Designing a minibinder against a BrnT family toxin

A proline stands in an exposed loop of a bacterial BrnT family toxin, its nonpolar ring flanked by backbone groups that are available for hydrogen bonding. The binding site extends from this loop across neighboring helices and strands, mixing hydrophobic side chains with acidic ones. Here a 77-residue minibinder is mutated against that surface. Every structure and effect described comes from computational prediction, not from measurement.

Target sequence: MSVPTTPEFEWDATKARENLKKHGVAFEEALTVFADPLARIFDDPDHSENEQRELIVGHSAQQRLLVVSFTERQPRTRIISAREATTLERRDYEENGPKTTA

Starting binder sequence: QRRKYFVIELAGRKYYFYVDGEIDEAFAEALKRRNPGRPELYKRLFLRYFRYMGVSDEQVERVADYLQRVIDYIESR

Co-folded model of the target and the binder:
């Protein structure tokens, strides 16, 4: 499913192609992270000067833990970049997650 | 007496939503712990994805009502 311009999500098509090449993550997969009920959202400190960029960390529909950079451009969410979480980010996500693993 | 719910399936994931004023308290506690101070943003983004996937306006409203009950629970603590 490819939906580059919808009422809900937007992105630059050139950036999406570059992101897939560089990180191996299609933006179509990235947006599935927004449906992870256990996702975490926090500010993106590296890019906050010109727009309010945020990060969402969660599992995609393909069961990869992703870090997705986005900004709210109401009424849409703009996807800026997406990549797999690093080992340290995965540890941090799991340490603050559910305590169901014994 | 079992709790009533409806189910929405999107992209291979099943989402269960209680009705009749009920909530999943464990989910609510997890949402609070994982996204302190941001439950309204979470709700907005989650609903936007459901709309993107073609969930009807009627069903999106049902999900929104559920998520608002979850948020009200979180904020009442």
């Amino acid at each position: 499913m490819s939906v580059p311009t919808t009422p809900e999500f937007e992105w630059d098509a050139t950036k999406a192609r570059e992101n897939l090449k560089k990180h191996g993550v299609a933006f179509e997969e990235a947006l599935t992270v927004f449906a992870d009920p256990l996702a975490r959202i926090f500010d993106d400190p590296d890019h906050s000067e010109n727009e309010q960029r945020e990060l969402i960390v969660g599992h995609s529909a393909q069961q990869r833990l992703l870090v997705v950079s986005f900004t709210e451009r109401q009424p849409r969410t703009r996807i800026i970049s997406a990549r797999e979480a690093t080992t340290l980010e995965r540890r941090d996500y799991e340490e603050n997650g559910p305590k169901t693993t014994a | 007496q079992r709790r009533k719910y409806f189910v929405i399936e999107l992209a291979g994931r099943k989402y269960y939503f209680y009705v009749d004023g009920e909530i999943d308290e464990a989910f609510a506690e997890a949402l609070k712990r994982r996204n302190p101070g941001r439950p309204e943003l979470y709700k907005r983004l989650f609903l936007r994805y459901f709309r993107y996937m073609g969930v009807s306006d009627e069903q999106v409203e049902r999900v929104a009502d559920y998520l608002q009950r979850v948020i009200d629970y979180i904020e009442s603590r």

The binder approaches the target with its second strand, two helices and the loop between those helices. Mutations always refer to the binder. Each trial is compared with the working design, which begins as the starting sequence and is replaced only when a trial improves on it.

Trial 1 makes the mutation Y52G in the binder's second helix and is predicted to be deleterious. The tyrosine lies against target T6, E8, F9 and L31, whereas the glycine variant cannot be placed reliably on the target, so its contacts are unknown. Glycine offers no side chain to cover this patch and tends to destabilize helices, and either could account for the result. Y52 stays.

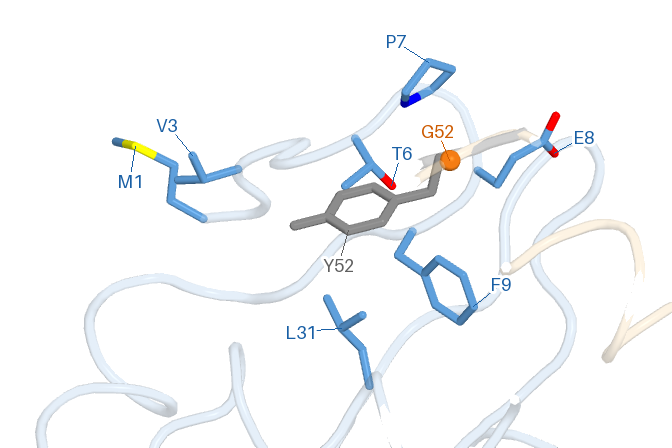
Y52G near target T6, E8, F9 and L31, with the old side chain in gray, the new residue in orange and the target's residues in blue. Only one of the repeated predictions is pictured each time, with dashes for its possible hydrogen bonds; the text follows the consensus of the predictions, so the two can differ.

Trial 2 combines F46M and Y52Q, both in the second helix, and gives a better predicted binder. The phenylalanine at 46 touches target A35, and the more flexible methionine reaches P37 as well. Glutamine at 52 gives up target T6 and L31 but stays against E8 and F9, adding a hydrogen bond to the E8 backbone. Elsewhere, binder R48 gains a salt bridge to target E8, binder Y49 meets target F9, and binder Y42 bonds to the backbone of target P37. The benefit cannot be divided between the two mutations, and both enter the working design.

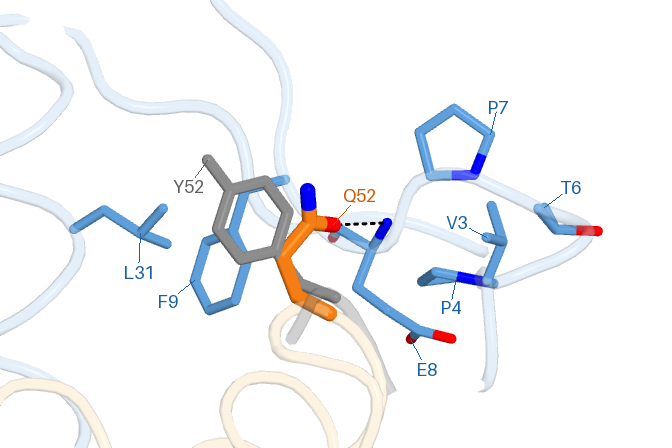
Y52Q with target T6, P7, E8, F9 and L31.

In trial 3, R48A and Q52F together yield a poorer predicted binder. Binder R48, in the second helix, forms salt bridges with target E8 and E72 and hydrogen bonds with T77 and the P75 backbone. Alanine retains only nonpolar contact with E8 and F9. Phenylalanine at 52 covers target T6, F9 and L31 but lacks the glutamine's backbone hydrogen bond, and a salt bridge from binder R51 to target E8 also disappears. The loss of polar pairing is a plausible cause, although neither mutation is tested alone. Both are discarded.

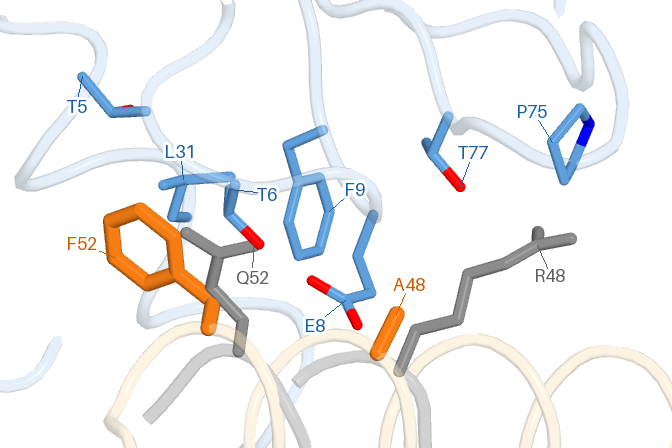
R48A and Q52F with target T6, E8, F9, L31, P75 and T77.

Trial 4, Y42F in the second helix, is predicted to be beneficial. Removing the hydroxyl costs the hydrogen bond to the backbone of target P37, but the ring stays against the proline and now also touches target I41. Binder R38 gains contact with I41 too. A partly buried hydroxyl must repay the cost of leaving water, and this hydrophobic patch seems better served by a plain ring. The working design takes F42.

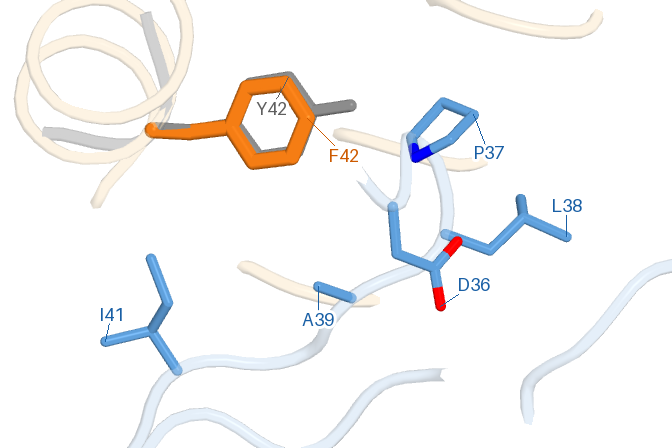
Y42F with target P37, A39 and I41.

Trial 5 pairs F27H in the first helix with R38T in the loop after it, and the predicted effect is strongly deleterious. Histidine touches target P37, as the phenylalanine does, though with a more polar ring. Threonine keeps the arginine's contact with target I41 but, being short and uncharged, forms no salt bridges with D43 and E54. Binder R13 and Y15 also lose their hydrogen bonds to the backbone of target A35. The unpaired acids are the most visible defect, but the histidine may share the responsibility. Neither mutation is kept.

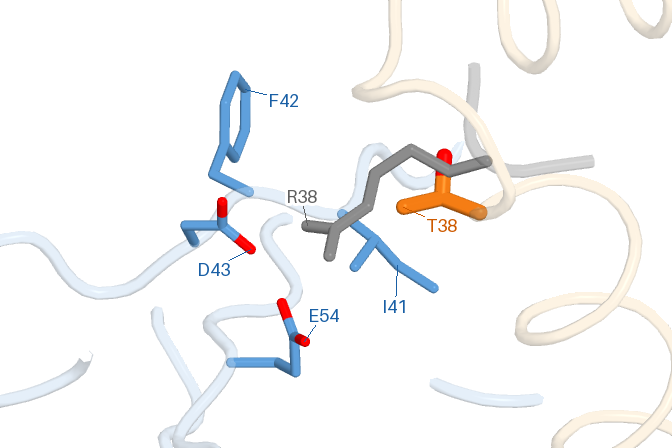
R38T with target I41, F42, D43 and E54.

With R51Q in the second helix, trial 6 produces a poorer predicted binder. Glutamine still rests against target E8 but cannot supply the arginine's salt bridge, and binder R48 loses its own bridge to the same glutamate. Positive charge therefore appears to matter here beyond simple contact, and R51 is retained.

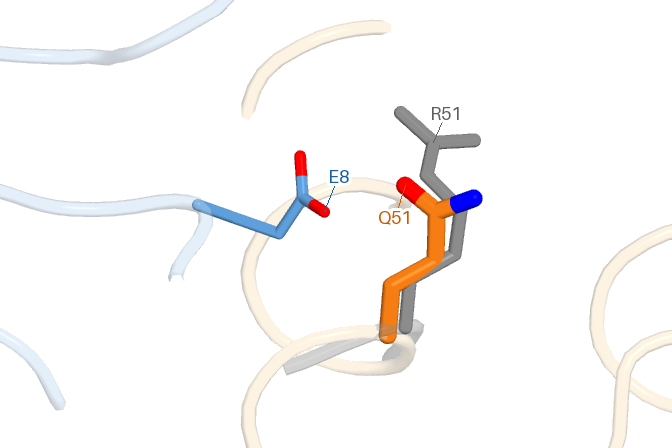
R51Q beside target E8.

Trial 7 introduces R38K in the loop between the helices and is predicted to be beneficial. Lysine preserves the salt bridges to target D43 and E54 and the contact with I41, while adding contact with the target's F42. Its slimmer end may fit more closely along this strand while still delivering a positive charge to the acids. K38 joins the working design.

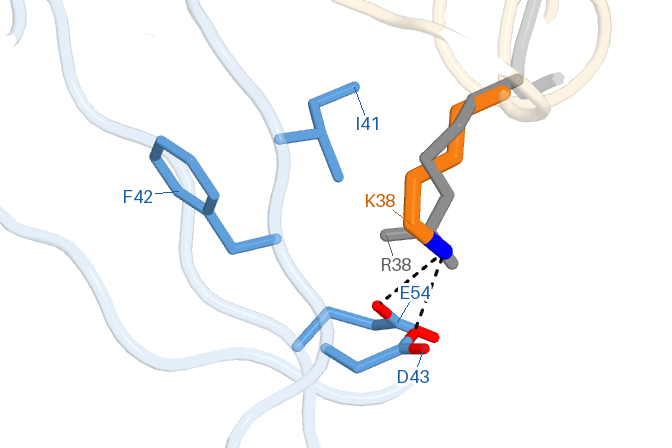
R38K with target I41, F42, D43 and E54.

Trial 8 reverses a charge in the first helix with R33E, and the prediction is neutral. The arginine donates a hydrogen bond to the backbone of target G97, while the glutamate makes no lasting contact. A bond to a loop near the end of the target chain may be too exposed or mobile to contribute much. The working design is unchanged.

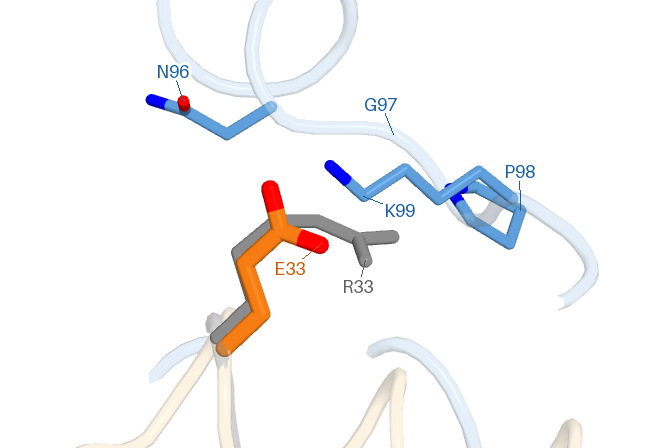
R33E near target N96, G97, P98 and K99.

In trial 9, Y49K in the second helix gives a much poorer predicted binder. The tyrosine spreads across target F9, L31, T32 and A35, a largely nonpolar surface. With lysine, the prediction settles on no dependable arrangement of the complex. A likely explanation is that a narrow, charged side chain cannot replace a broad ring on this surface. Y49 remains.

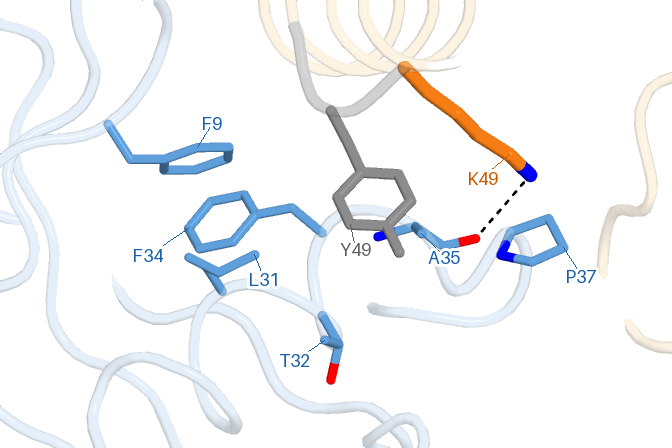
Y49K with target F9, L31, T32, F34 and A35.

Trial 10, F42N in the second helix, is predicted to be strongly deleterious. Asparagine keeps contact with target I41 and makes a new hydrogen bond to the A39 backbone, but it no longer covers P37. Binder N35 meanwhile loses its bonds to the backbone of target A39 and I41, and binder K38 parts from the target's F42. Together with trial 4, this suggests that nonpolar coverage is worth more at this position than a hydrogen bond. The phenylalanine stays.

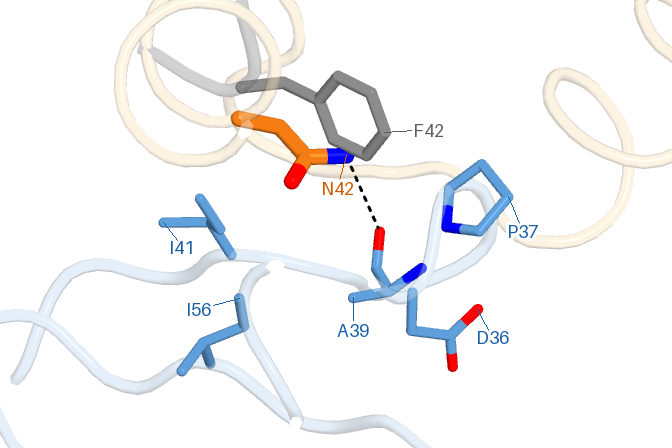
F42N with target P37, A39 and I41.

The mutation in trial 11 is R44M, also in the second helix, and the result is a poorer predicted binder. In the working design the arginine only grazes target E72 and Q74, whereas methionine lies against E72, so the contacts alone do not explain the decline. The arginine does form a salt bridge with E72 in the starting model, and its charge may be useful even when the pairing is loose. R44 is kept.

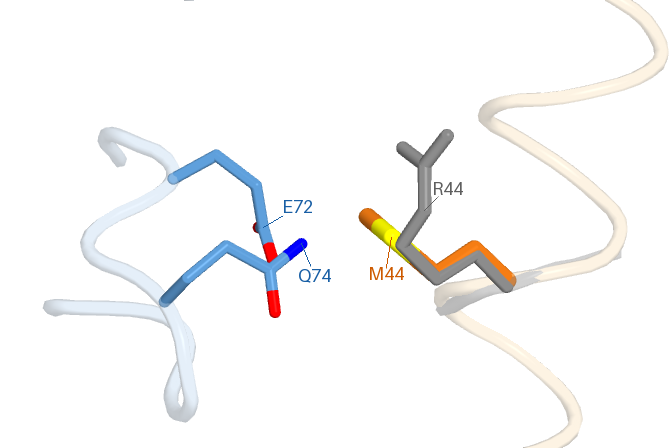
R44M near target E72 and Q74.

Trial 12 tests R33K in the first helix and is predicted to be neutral. Lysine drops the hydrogen bond to the backbone of target G97 and merely brushes N96, while binder Q52 loses a contact with target P7. Since both lysine and glutamate are tolerated, neither the charge nor the hydrogen bond at position 33 seems important. The arginine stays by default.

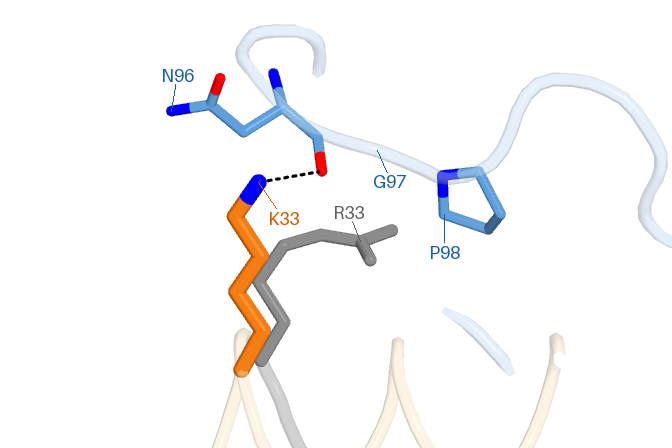
R33K near target N96, G97 and P98.

Trial 13 places leucine in the second helix with R44L, giving a much poorer predicted binder. Like methionine, leucine contacts target E72 without complementing its charge. There are also distant losses: binder R13 no longer bonds to the backbone of target A35, and binder R34 loses hydrogen bonds to target R40 and Y93. The rigid, branched side chain may shift the binder's seating, which would explain a larger penalty than that of methionine. The mutation is rejected.

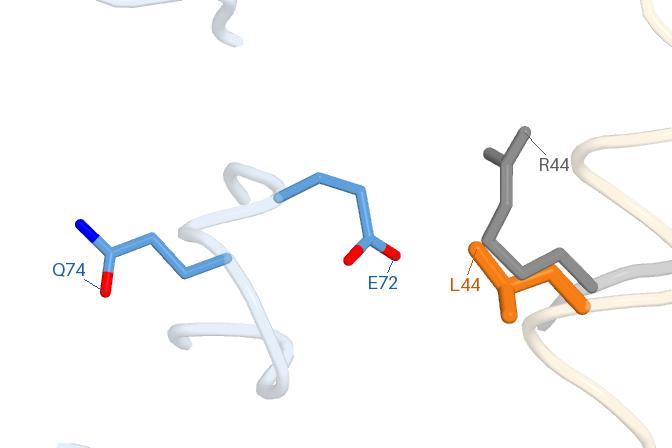
R44L near target E72 and Q74.

For R34L in the first helix, trial 14 predicts a strongly deleterious effect. The arginine makes hydrogen bonds to the backbone of target L38, Y93 and N96, while its own backbone bonds to target R40. Leucine lies against L38, R40, G97 and P98 but keeps none of these bonds, and binder K38 again loses the target's F42. The arginine apparently ties together separate stretches of target backbone, a role that hydrophobic contact does not fill. R34 is retained.

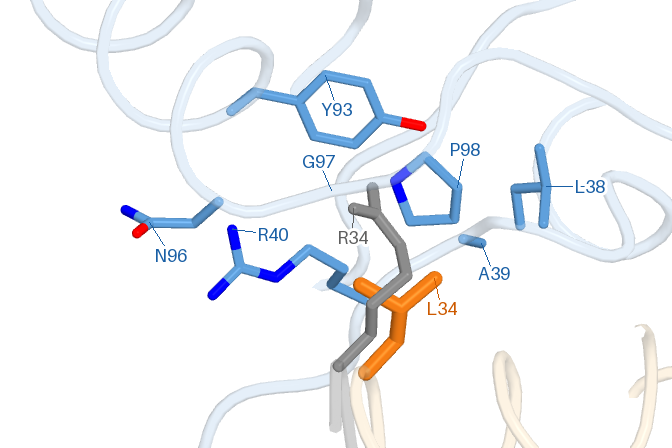
R34L with target L38, R40, Y93, N96, G97 and P98.

Trial 15, R48Y in the second helix, likewise gives a much poorer predicted binder. Tyrosine maintains contact with target E8 and F9 and makes a hydrogen bond to E72, but the salt bridges to both glutamates vanish, along with the contacts to P75, R76 and T77. Binder R44 picks up a salt bridge to target E72, evidently without making up the difference. This single mutation supports the reading of trial 3, that position 48 needs a positive group able to serve several partners at once. R48 stays.

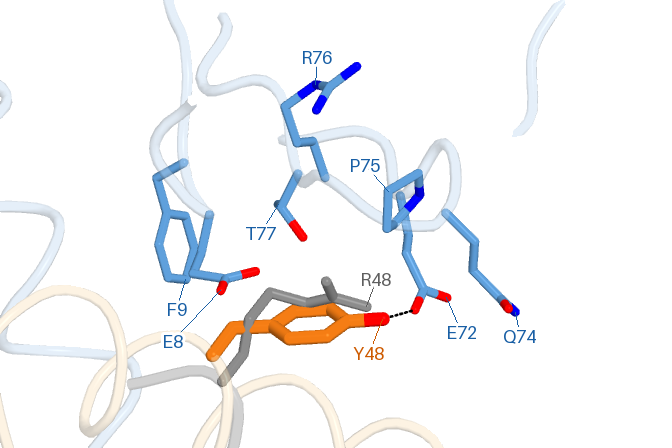
R48Y with target E8, F9, E72, P75, R76 and T77.

Trial 16 changes the binder's second strand with Y15L and is predicted to be beneficial. The tyrosine touches target A35 and bonds to its backbone, whereas leucine lies against P37. Binder R44 gains a salt bridge to target E72 and binder Y49 reaches target F34, although binder Q52 loses target P7. As at position 42, a nonpolar side chain beside the proline seems preferable to a hydrogen-bonding tyrosine, though the distant changes may contribute. L15 is carried forward.

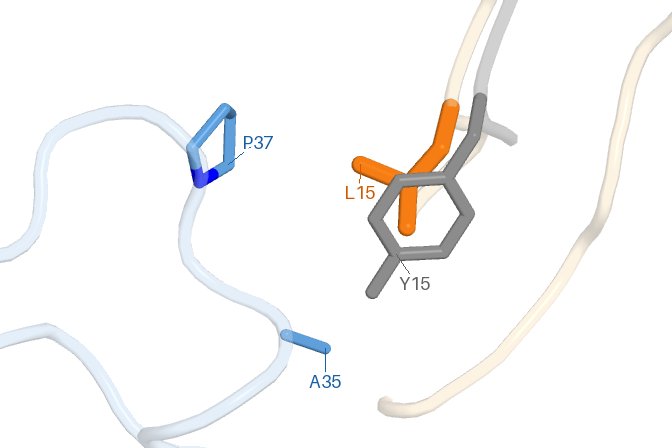
Y15L with target A35 and P37.

In trial 17, Q52E in the second helix is neutral in the prediction. Glutamate preserves the contacts with target E8 and F9 and the hydrogen bond to the E8 backbone, and it adds contact and a hydrogen bond with T6. That gain may be offset by placing a negative charge near E8. The working design keeps Q52.

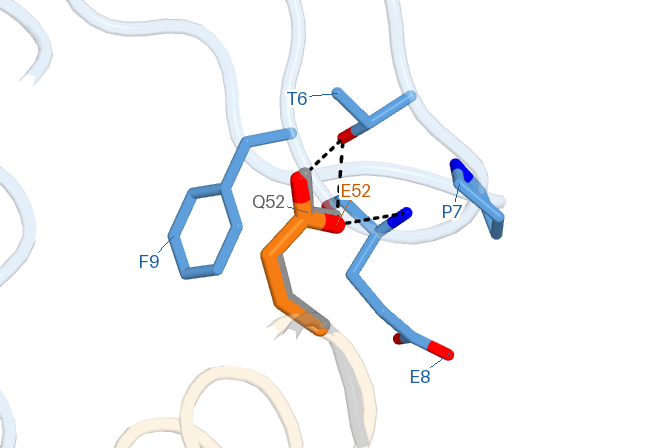
Q52E with target T6, P7, E8 and F9.

Trial 18 makes D24N in the loop before the first helix and leaves predicted binding about the same. Neither aspartate nor asparagine holds a persistent contact with the target, so removing the charge has little to act on. The mutation is not adopted.

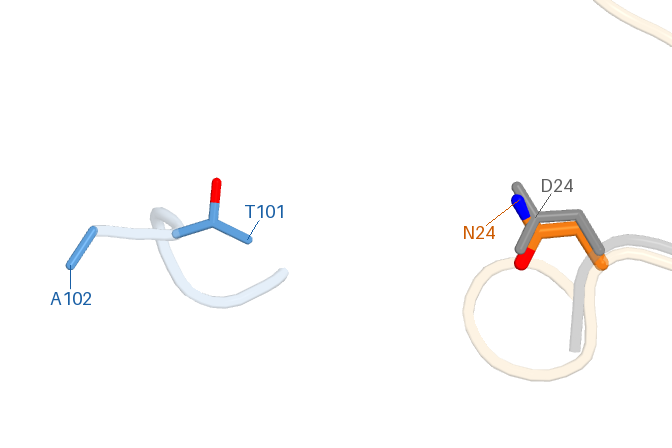
D24N with target T101 and A102.

The best design overall is the one reached in trial 16, carrying Y15L, R38K, Y42F, F46M and Y52Q. It is a far better predicted binder than the starting sequence, and its interface is modelled with confidence.

Final binder sequence: QRRKYFVIELAGRKLYFYVDGEIDEAFAEALKRRNPGKPELFKRLMLRYFRQMGVSDEQVERVADYLQRVIDYIESR

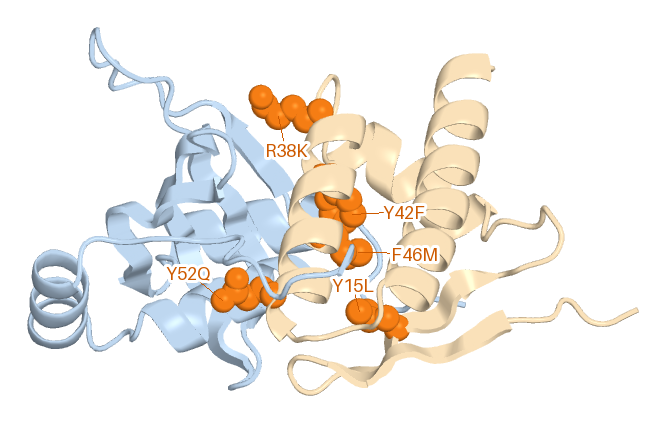
The final complex, with the target in pale blue, the binder in pale orange and the side chains that differ from the start as orange spheres.

For this target, the predictions favor a hydrophobic center bordered by positive charges. Target P37 and I41 are best covered by nonpolar side chains, with binder F42 touching both and L15 and F27 beside the proline. Binder Y49 supplies a broad ring for the patch around target F9, L31 and A35. Binder L41, L45 and M46 extend the nonpolar surface, although none is varied on its own.

Around this center, the target's acids favor long basic side chains on the binder: K38 for D43 and E54, R48 for E8 and E72, R51 for E8, and R44 for E72. Binder R34 provides hydrogen bonds to the target backbone, as do the untested R13 and N35. Position 52 accepts glutamine or glutamate, while positions 24 and 33 tolerate the substitutions tried. The changes to avoid, by these predictions, are glycine at 52, a small polar residue at 42, a charge at 49, and uncharged replacements for the basic residues at 34, 44, 48, 51 and probably 38.